# Side-chain swaps in a minibinder against archease

The target was protein archease from Methanosarcinaceae.

Target sequence: MSQNIDFKYLDHVADIRFIAYGKTLEEVFENAALATLSVIADISTIQPQTEFEIELKTVDLENLMVDFLSELLFLFDAEETVLGAVSVKEVGSKKENGEEIRFIKAVVSGEPMDSAKHNFKTEVKAVTYNGIRVEKTAGGFEAEVVLDL

Starting binder sequence: YELSEEDKEFVEAVVEEADENLSTEELREFLRELKELVEEAGLNLVSEETKRIAEILRQIFNDSLAVLRRRRAQ

Modelled complex:
Amino acid sequence: MSQNIDFKYLDHVADIRFIAYGKTLEEVFENAALATLSVIADISTIQPQTEFEIELKTVDLENLMVDFLSELLFLFDAEETVLGAVSVKEVGSKKENGEEIRFIKAVVSGEPMDSAKHNFKTEVKAVTYNGIRVEKTAGGFEAEVVLDL
Amino acid sequence: YELSEEDKEFVEAVVEEADENLSTEELREFLRELKELVEEAGLNLVSEETKRIAEILRQIFNDSLAVLRRRRAQ
Repeated sequence: MSQNIDFKYLDHVADIRFIAYGKTLEEVFENAALATLSVIADISTIQPQTEFEIELKTVDLENLMVDFLSELLFLFDAEETVLGAVSVKEVGSKKENGEEIRFIKAVVSGEPMDSAKHNFKTEVKAVTYNGIRVEKTAGGFEAEVVLDL
Repeated sequence: YELSEEDKEFVEAVVEEADENLSTEELREFLRELKELVEEAGLNLVSEETKRIAEILRQIFNDSLAVLRRRRAQ
């Protein structure tokens, strides 16, 4: 009588969770962007050949963070550009149609993908809302983000 | 925010249609248009229905971006 083995291993994808710090909202968004870029590649190898201006707006800081970091993934995956530098110019608020709107203005830079030059580390599938927070602290601000790998 | 199984099936169908029918450059343009829609939807998160629509658009965006990723790996 033979024995039958009856199981199947399923794939399991790990997430990355980070906290970014800053004295200002601009710094916190900038550092969250650098954290995200550093997951993807060794950003020290990336030259600032091309700049991209980013202007986004939404209803709160947490959605703004998700949208901002997702824009970086878009540039990487859709425009095939490896980014290595981030300069957040302004994170602010204004009222539009009776609603408070949060906005970001930033410049990011990098160069075309080159697998012979760039040391790619980890694929990031998405920026998640899981546990997302952007909060004022005694020393400034911090943001907690989970990236889906 | 978690989508229903029916909404997940809709997302999957849209992404499959895009993958089957769009060249890589057409898919990039689709993603640029979708990014604008995601941004616009993010300004209207006031009801469960608008939150649902925003999440549907975001999932279509993320999954379509994954299609580009897979094509690049080829």

All structures and binding effects here were model predictions, and experiments might show something different.

## R69H

Predicted affinity went down with R69H. On the binder's third helix, R69 had formed salt bridges with target D77 and E123 and a hydrogen bond to the backbone of target K125. The mutant could not be placed reliably on the target. Histidine, shorter and mostly neutral, was probably a poor stand-in between these acids.

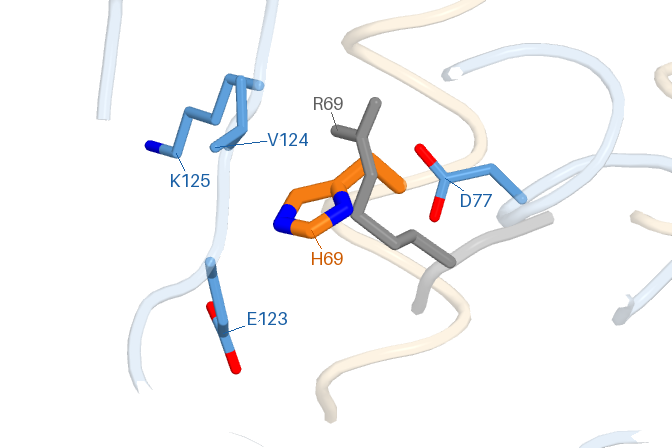
R69H, with the old side chain in gray, the new one in orange, and target D77, E123, V124 and K125 in blue. Throughout, dashed lines are the polar contacts of just the one model drawn; the text follows the consensus of the predictions, so the two can differ.

## R28E

For R28E, the prediction was much weaker binding than the working design's, which was still the starting sequence. R28, on the binder's second helix, had paired with target E80 and hydrogen-bonded to the backbone of target A78. No trustworthy bound arrangement emerged, but repulsion between the new glutamate and E80 was a likely cause.

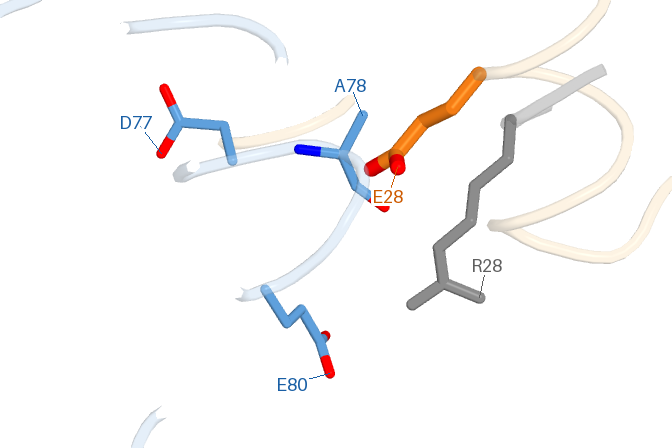
The R28E mutant laid onto the earlier design's pose, with target D77, A78 and E80.

## R28I

R28I left the modelled binder about as sticky as before and was not kept. Isoleucine only grazed target A78 and gave up the salt bridge to target E80. Binder R72, however, switched its own bridge from target D77 to E80, one of several nearby shifts that may have offset the loss.

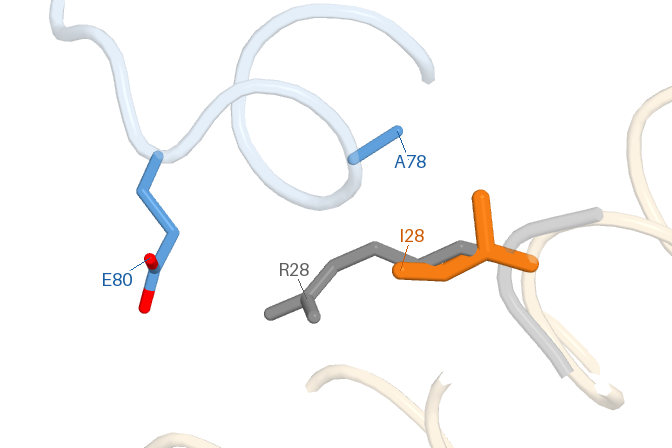
R28I shown with target A78 and E80.

## L65M

Computed engagement of the target was essentially unchanged by L65M, so leucine stayed. From the third helix, binder L65 had rested against target L73, F74, D77 and A78. Methionine retained all but L73, suggesting that a flexible nonpolar chain could do roughly the same job in this setting.

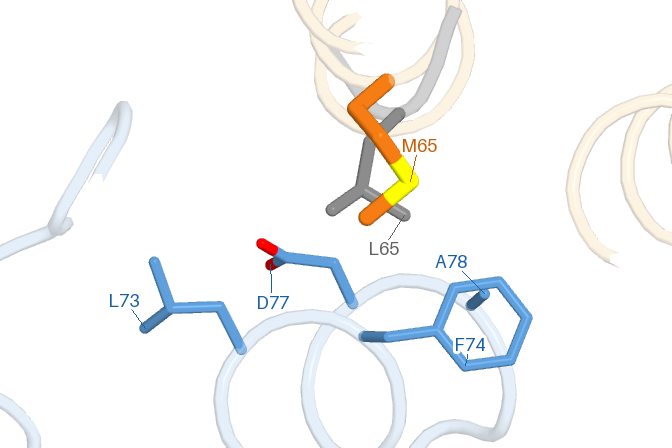
L65M with target L73, F74, D77 and A78.

## R32L

The R32L mutant had about the same predicted affinity as the working design and was set aside. Leucine at this second-helix position still lay against target F74, although the salt bridge to target E79 disappeared, as did binder R69's backbone hydrogen bond with target K125. Covering the ring seemed to matter more here than pairing charges.

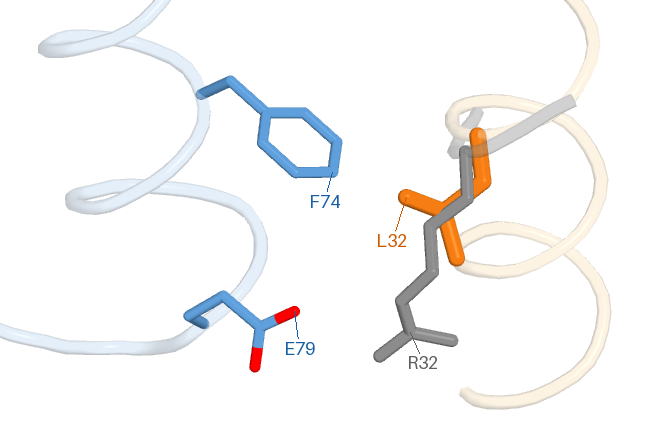
R32L alongside target F74 and E79.

## R28W

Binding was predicted to weaken with R28W. Tryptophan spread across target F74, D77 and A78, but lacked arginine's polar links. Binder R32 also lost its bridge to target E79, while binder K35 and L68 lost packing contacts. The bulky ring may have made room for itself at its neighbours' expense.

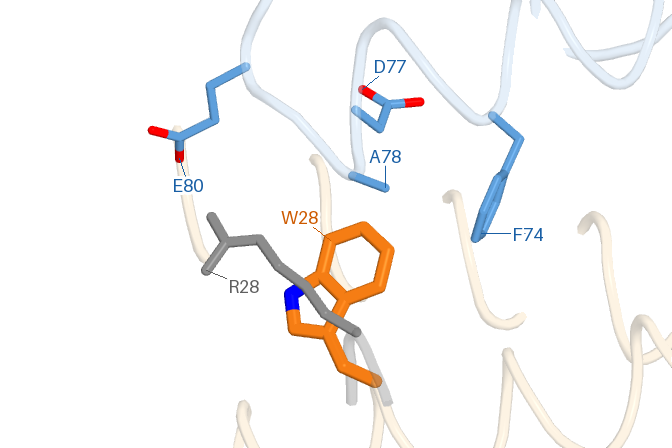
R28W with target F74, D77, A78 and E80.

## L65K

L65K made the binder less sticky in the model. Where leucine had touched target L73, F74, D77 and A78, lysine reached only F74. A charged tip is costly to shield from water, which probably made lysine a poor fit for this partly nonpolar patch.

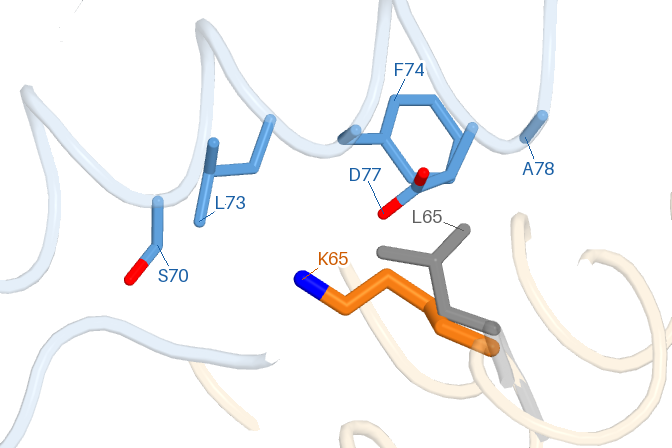
L65K with target S70, L73, F74, D77 and A78.

## R58Q

Predicted engagement held roughly steady with R58Q, and the working design kept its arginine. On the third helix, binder R58 had both leaned on target Y129 and hydrogen-bonded to it, whereas glutamine scarcely reached the tyrosine. Those contacts apparently contributed little overall.

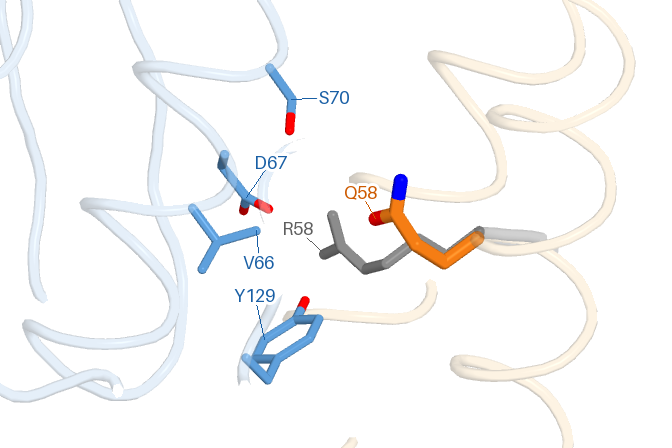
R58Q with target V66, D67, S70 and Y129.

## G42H

Predicted affinity rose with G42H, and this mutant became the working design. Glycine, on the second helix, had offered only a backbone hydrogen bond to target T58. Histidine preserved it and added hydrogen bonds to target D67 and Y129, while binder R58 moved its bond from Y129 to the backbone of target V127. A ring able to donate and accept hydrogen bonds plausibly made use of polar partners that glycine could not reach.

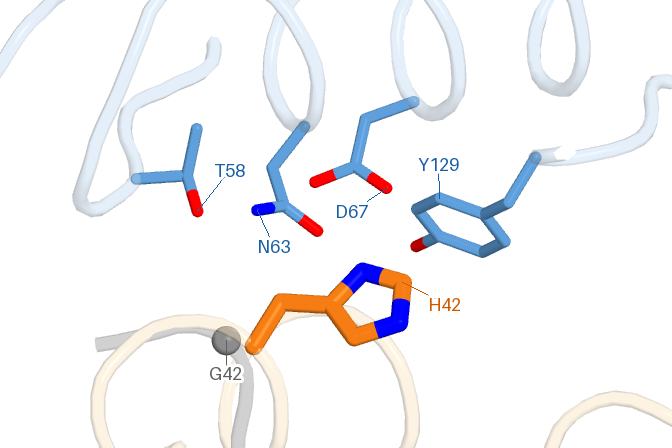
G42H with target T58, N63, D67 and Y129.

## D63L

For D63L, computed binding was about level with the new working design, and the swap was dropped. Neither aspartate nor leucine at this third-helix position made lasting contact with the target, which likely explained why so different a side chain mattered so little.

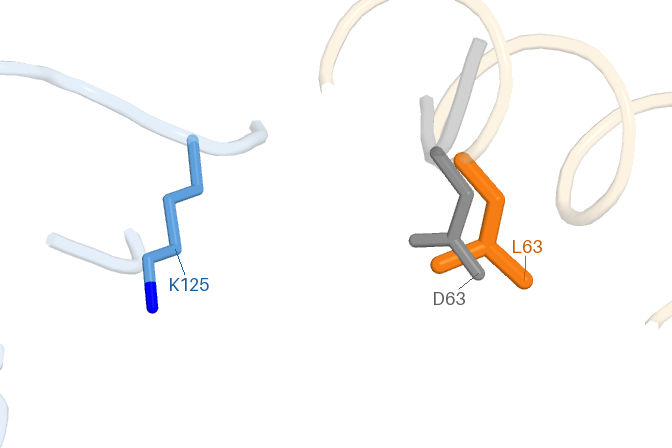
D63L shown with target K125.

## L65K with H42 in place

Added to the H42 design, L65K again left the binder less sticky by prediction. Lysine formed a salt bridge with target D77 this time, but leucine's contact with target F74 was gone, and binder R69 lost a hydrogen bond to the backbone of target V124. The new charge pair apparently could not repay those losses.

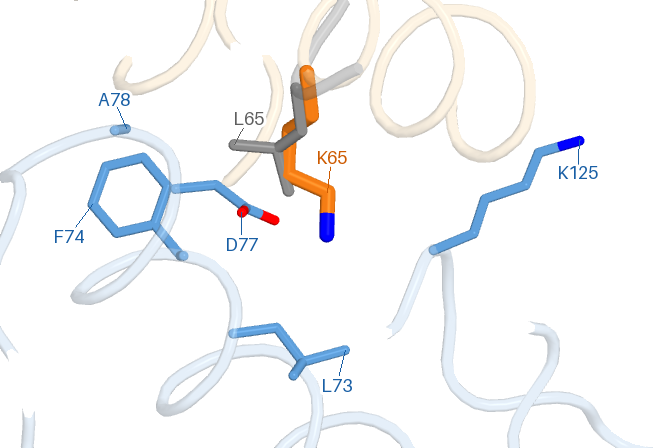
L65K with target L73, F74, D77, A78 and K125.

## R28K

Modelled engagement strengthened with R28K, which joined G42H in the working design. Lysine kept the salt bridge to target E80 and settled against target A78 instead of hydrogen-bonding to its backbone. Taken with glutamate, isoleucine and tryptophan, this suggested that a slim, positive side chain suited the site best, though the contacts alone did not explain lysine's edge over arginine.

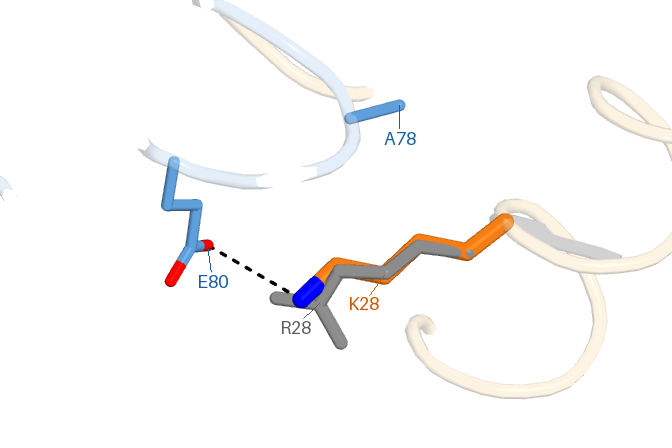
R28K alongside target A78 and E80.

## L31A

Predicted affinity climbed sharply with L31A, and the swap was carried forward. Leucine on the second helix had only brushed target F74, yet the smaller alanine sat against it. Binder K28 gained packing with target E80, and binder L65 with target L73 and D77, although binder R69 let go of target K125. Trimming the side chain may have allowed both helices to seat more closely.

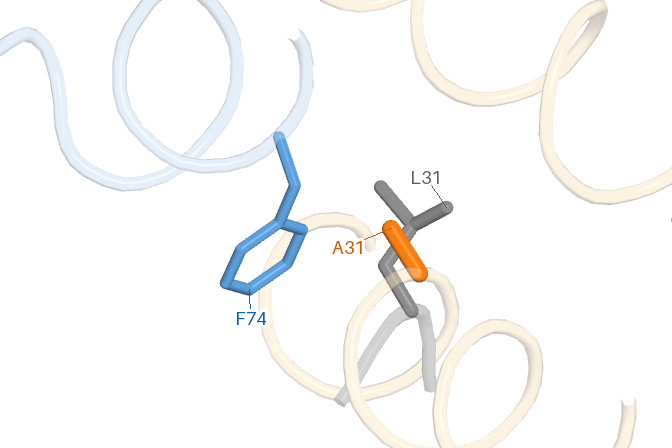
L31A shown with target F74.

## R32E

With R32E, predicted binding was little different from that of the working design, which retained R32. Glutamate still touched target F74, but brought a like charge near target E79, and binder A31 lost its contact with F74. As with leucine, the result suggested that the salt bridge to E79 was dispensable.

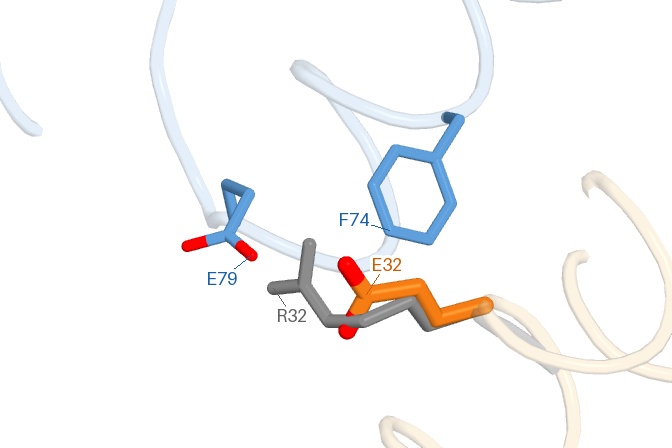
R32E alongside target F74 and E79.

## K35W

K35W reduced the binder's predicted stickiness. From the second helix, K35 had lain across target E71 and F74 and formed a salt bridge with E71. Tryptophan contacted target D67, S70 and E71, replacing the bridge with a hydrogen bond, and neither it nor binder A31 rested on F74. Losing the charge and some of the cover over F74 probably outweighed the new contacts.

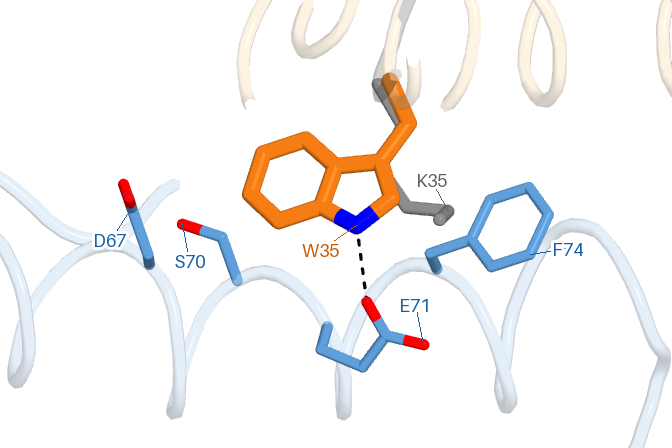
K35W with target D67, S70, E71 and F74.

## R69M

Computed engagement fell steeply with R69M. In the working design, arginine had bridged target D77 and E123 and hydrogen-bonded to the backbone of target V124. The mutant's placement was too uncertain for its contacts to be read. Since methionine offers length without charge, and histidine had also fared worse, arginine's charged head appeared to be the important part.

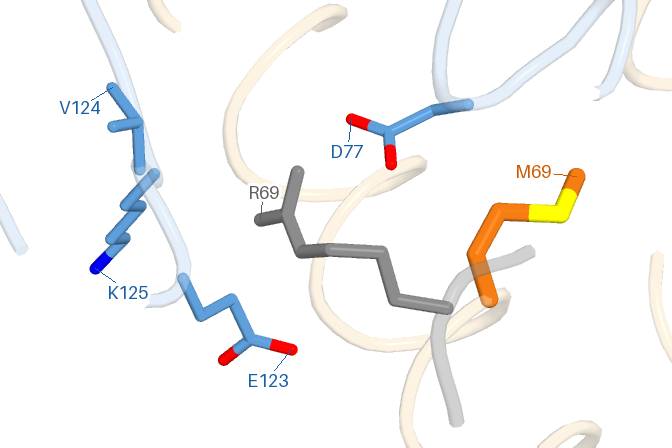
The R69M mutant laid onto the earlier design's pose, with target D77, E123, V124 and K125.

## K35Y

Predicted affinity dropped a long way with K35Y. Tyrosine touched target L56, S70 and E71 and hydrogen-bonded to E71 and the backbone of target D67. Like tryptophan, though, it surrendered lysine's salt bridge and its contact with target F74. Binder R69 also lost its bridge to target E123, perhaps accounting for the larger penalty.

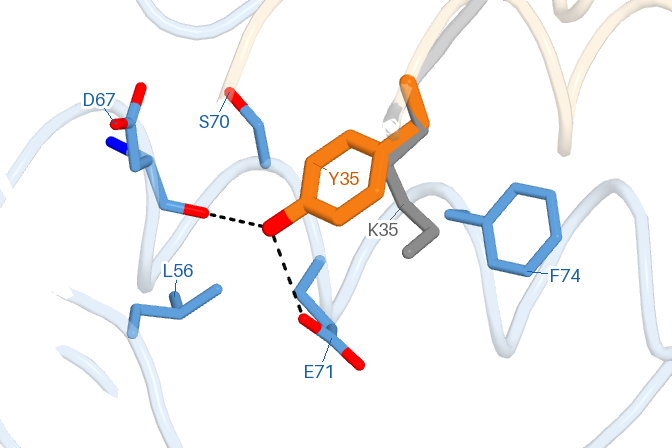
K35Y with target L56, D67, S70, E71 and F74.

## L65M with K28, A31 and H42 in place

In this setting, L65M was predicted to weaken binding. Methionine matched leucine's contacts with target L73, F74 and D77, but packing was lost between binder K28 and target E80, and between binder A31 and F74. Both contacts had arrived with L31A, so the newer fit may have been less forgiving of a swap that was once neutral.

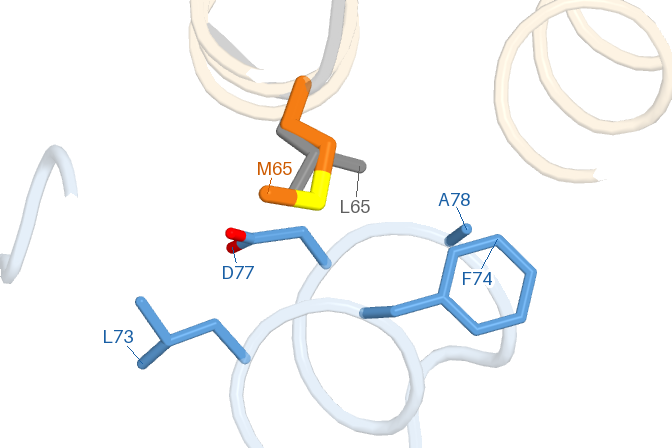
L65M with target L73, F74, D77 and A78.

## The design with R28K, L31A and G42H

The best design overall combined R28K, L31A and G42H. Its predicted binding was far better than the starting design's, and its interface was modelled with confidence.

Final binder sequence: YELSEEDKEFVEAVVEEADENLSTEELKEFARELKELVEEAHLNLVSEETKRIAEILRQIFNDSLAVLRRRRAQ

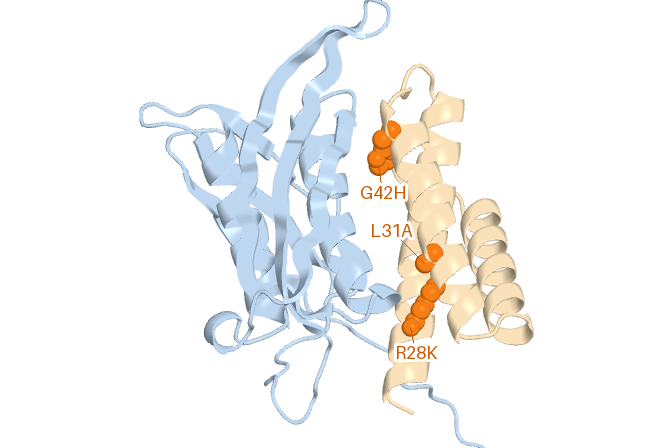
The whole final complex, with the target in pale blue, the binder in pale orange and the side chains that differ from the start as orange spheres.

## What this target wanted from a binder

The predictions favored close packing around target F74, flanked by positive side chains facing the target's acids. On the binder, that meant arginine at 69 for target D77 and E123, lysine at 35 for target E71, and lysine at 28 for target E80. Against F74, they preferred a small alanine at binder position 31 and leucine at 65, with binder F61 also in contact but never varied. Histidine at 42 extended the interface through hydrogen bonds to target D67 and Y129.

Binder positions 32, 58 and 63 tolerated the swaps tried. The predictions argued against an acid or a bulky ring at 28, aromatics at 35, lysine at 65 (and methionine there in the final setting), and giving up arginine at 69. New contacts tended not to pay when they came at the cost of the packing on target F74 or the salt bridges made by binder K35 and R69.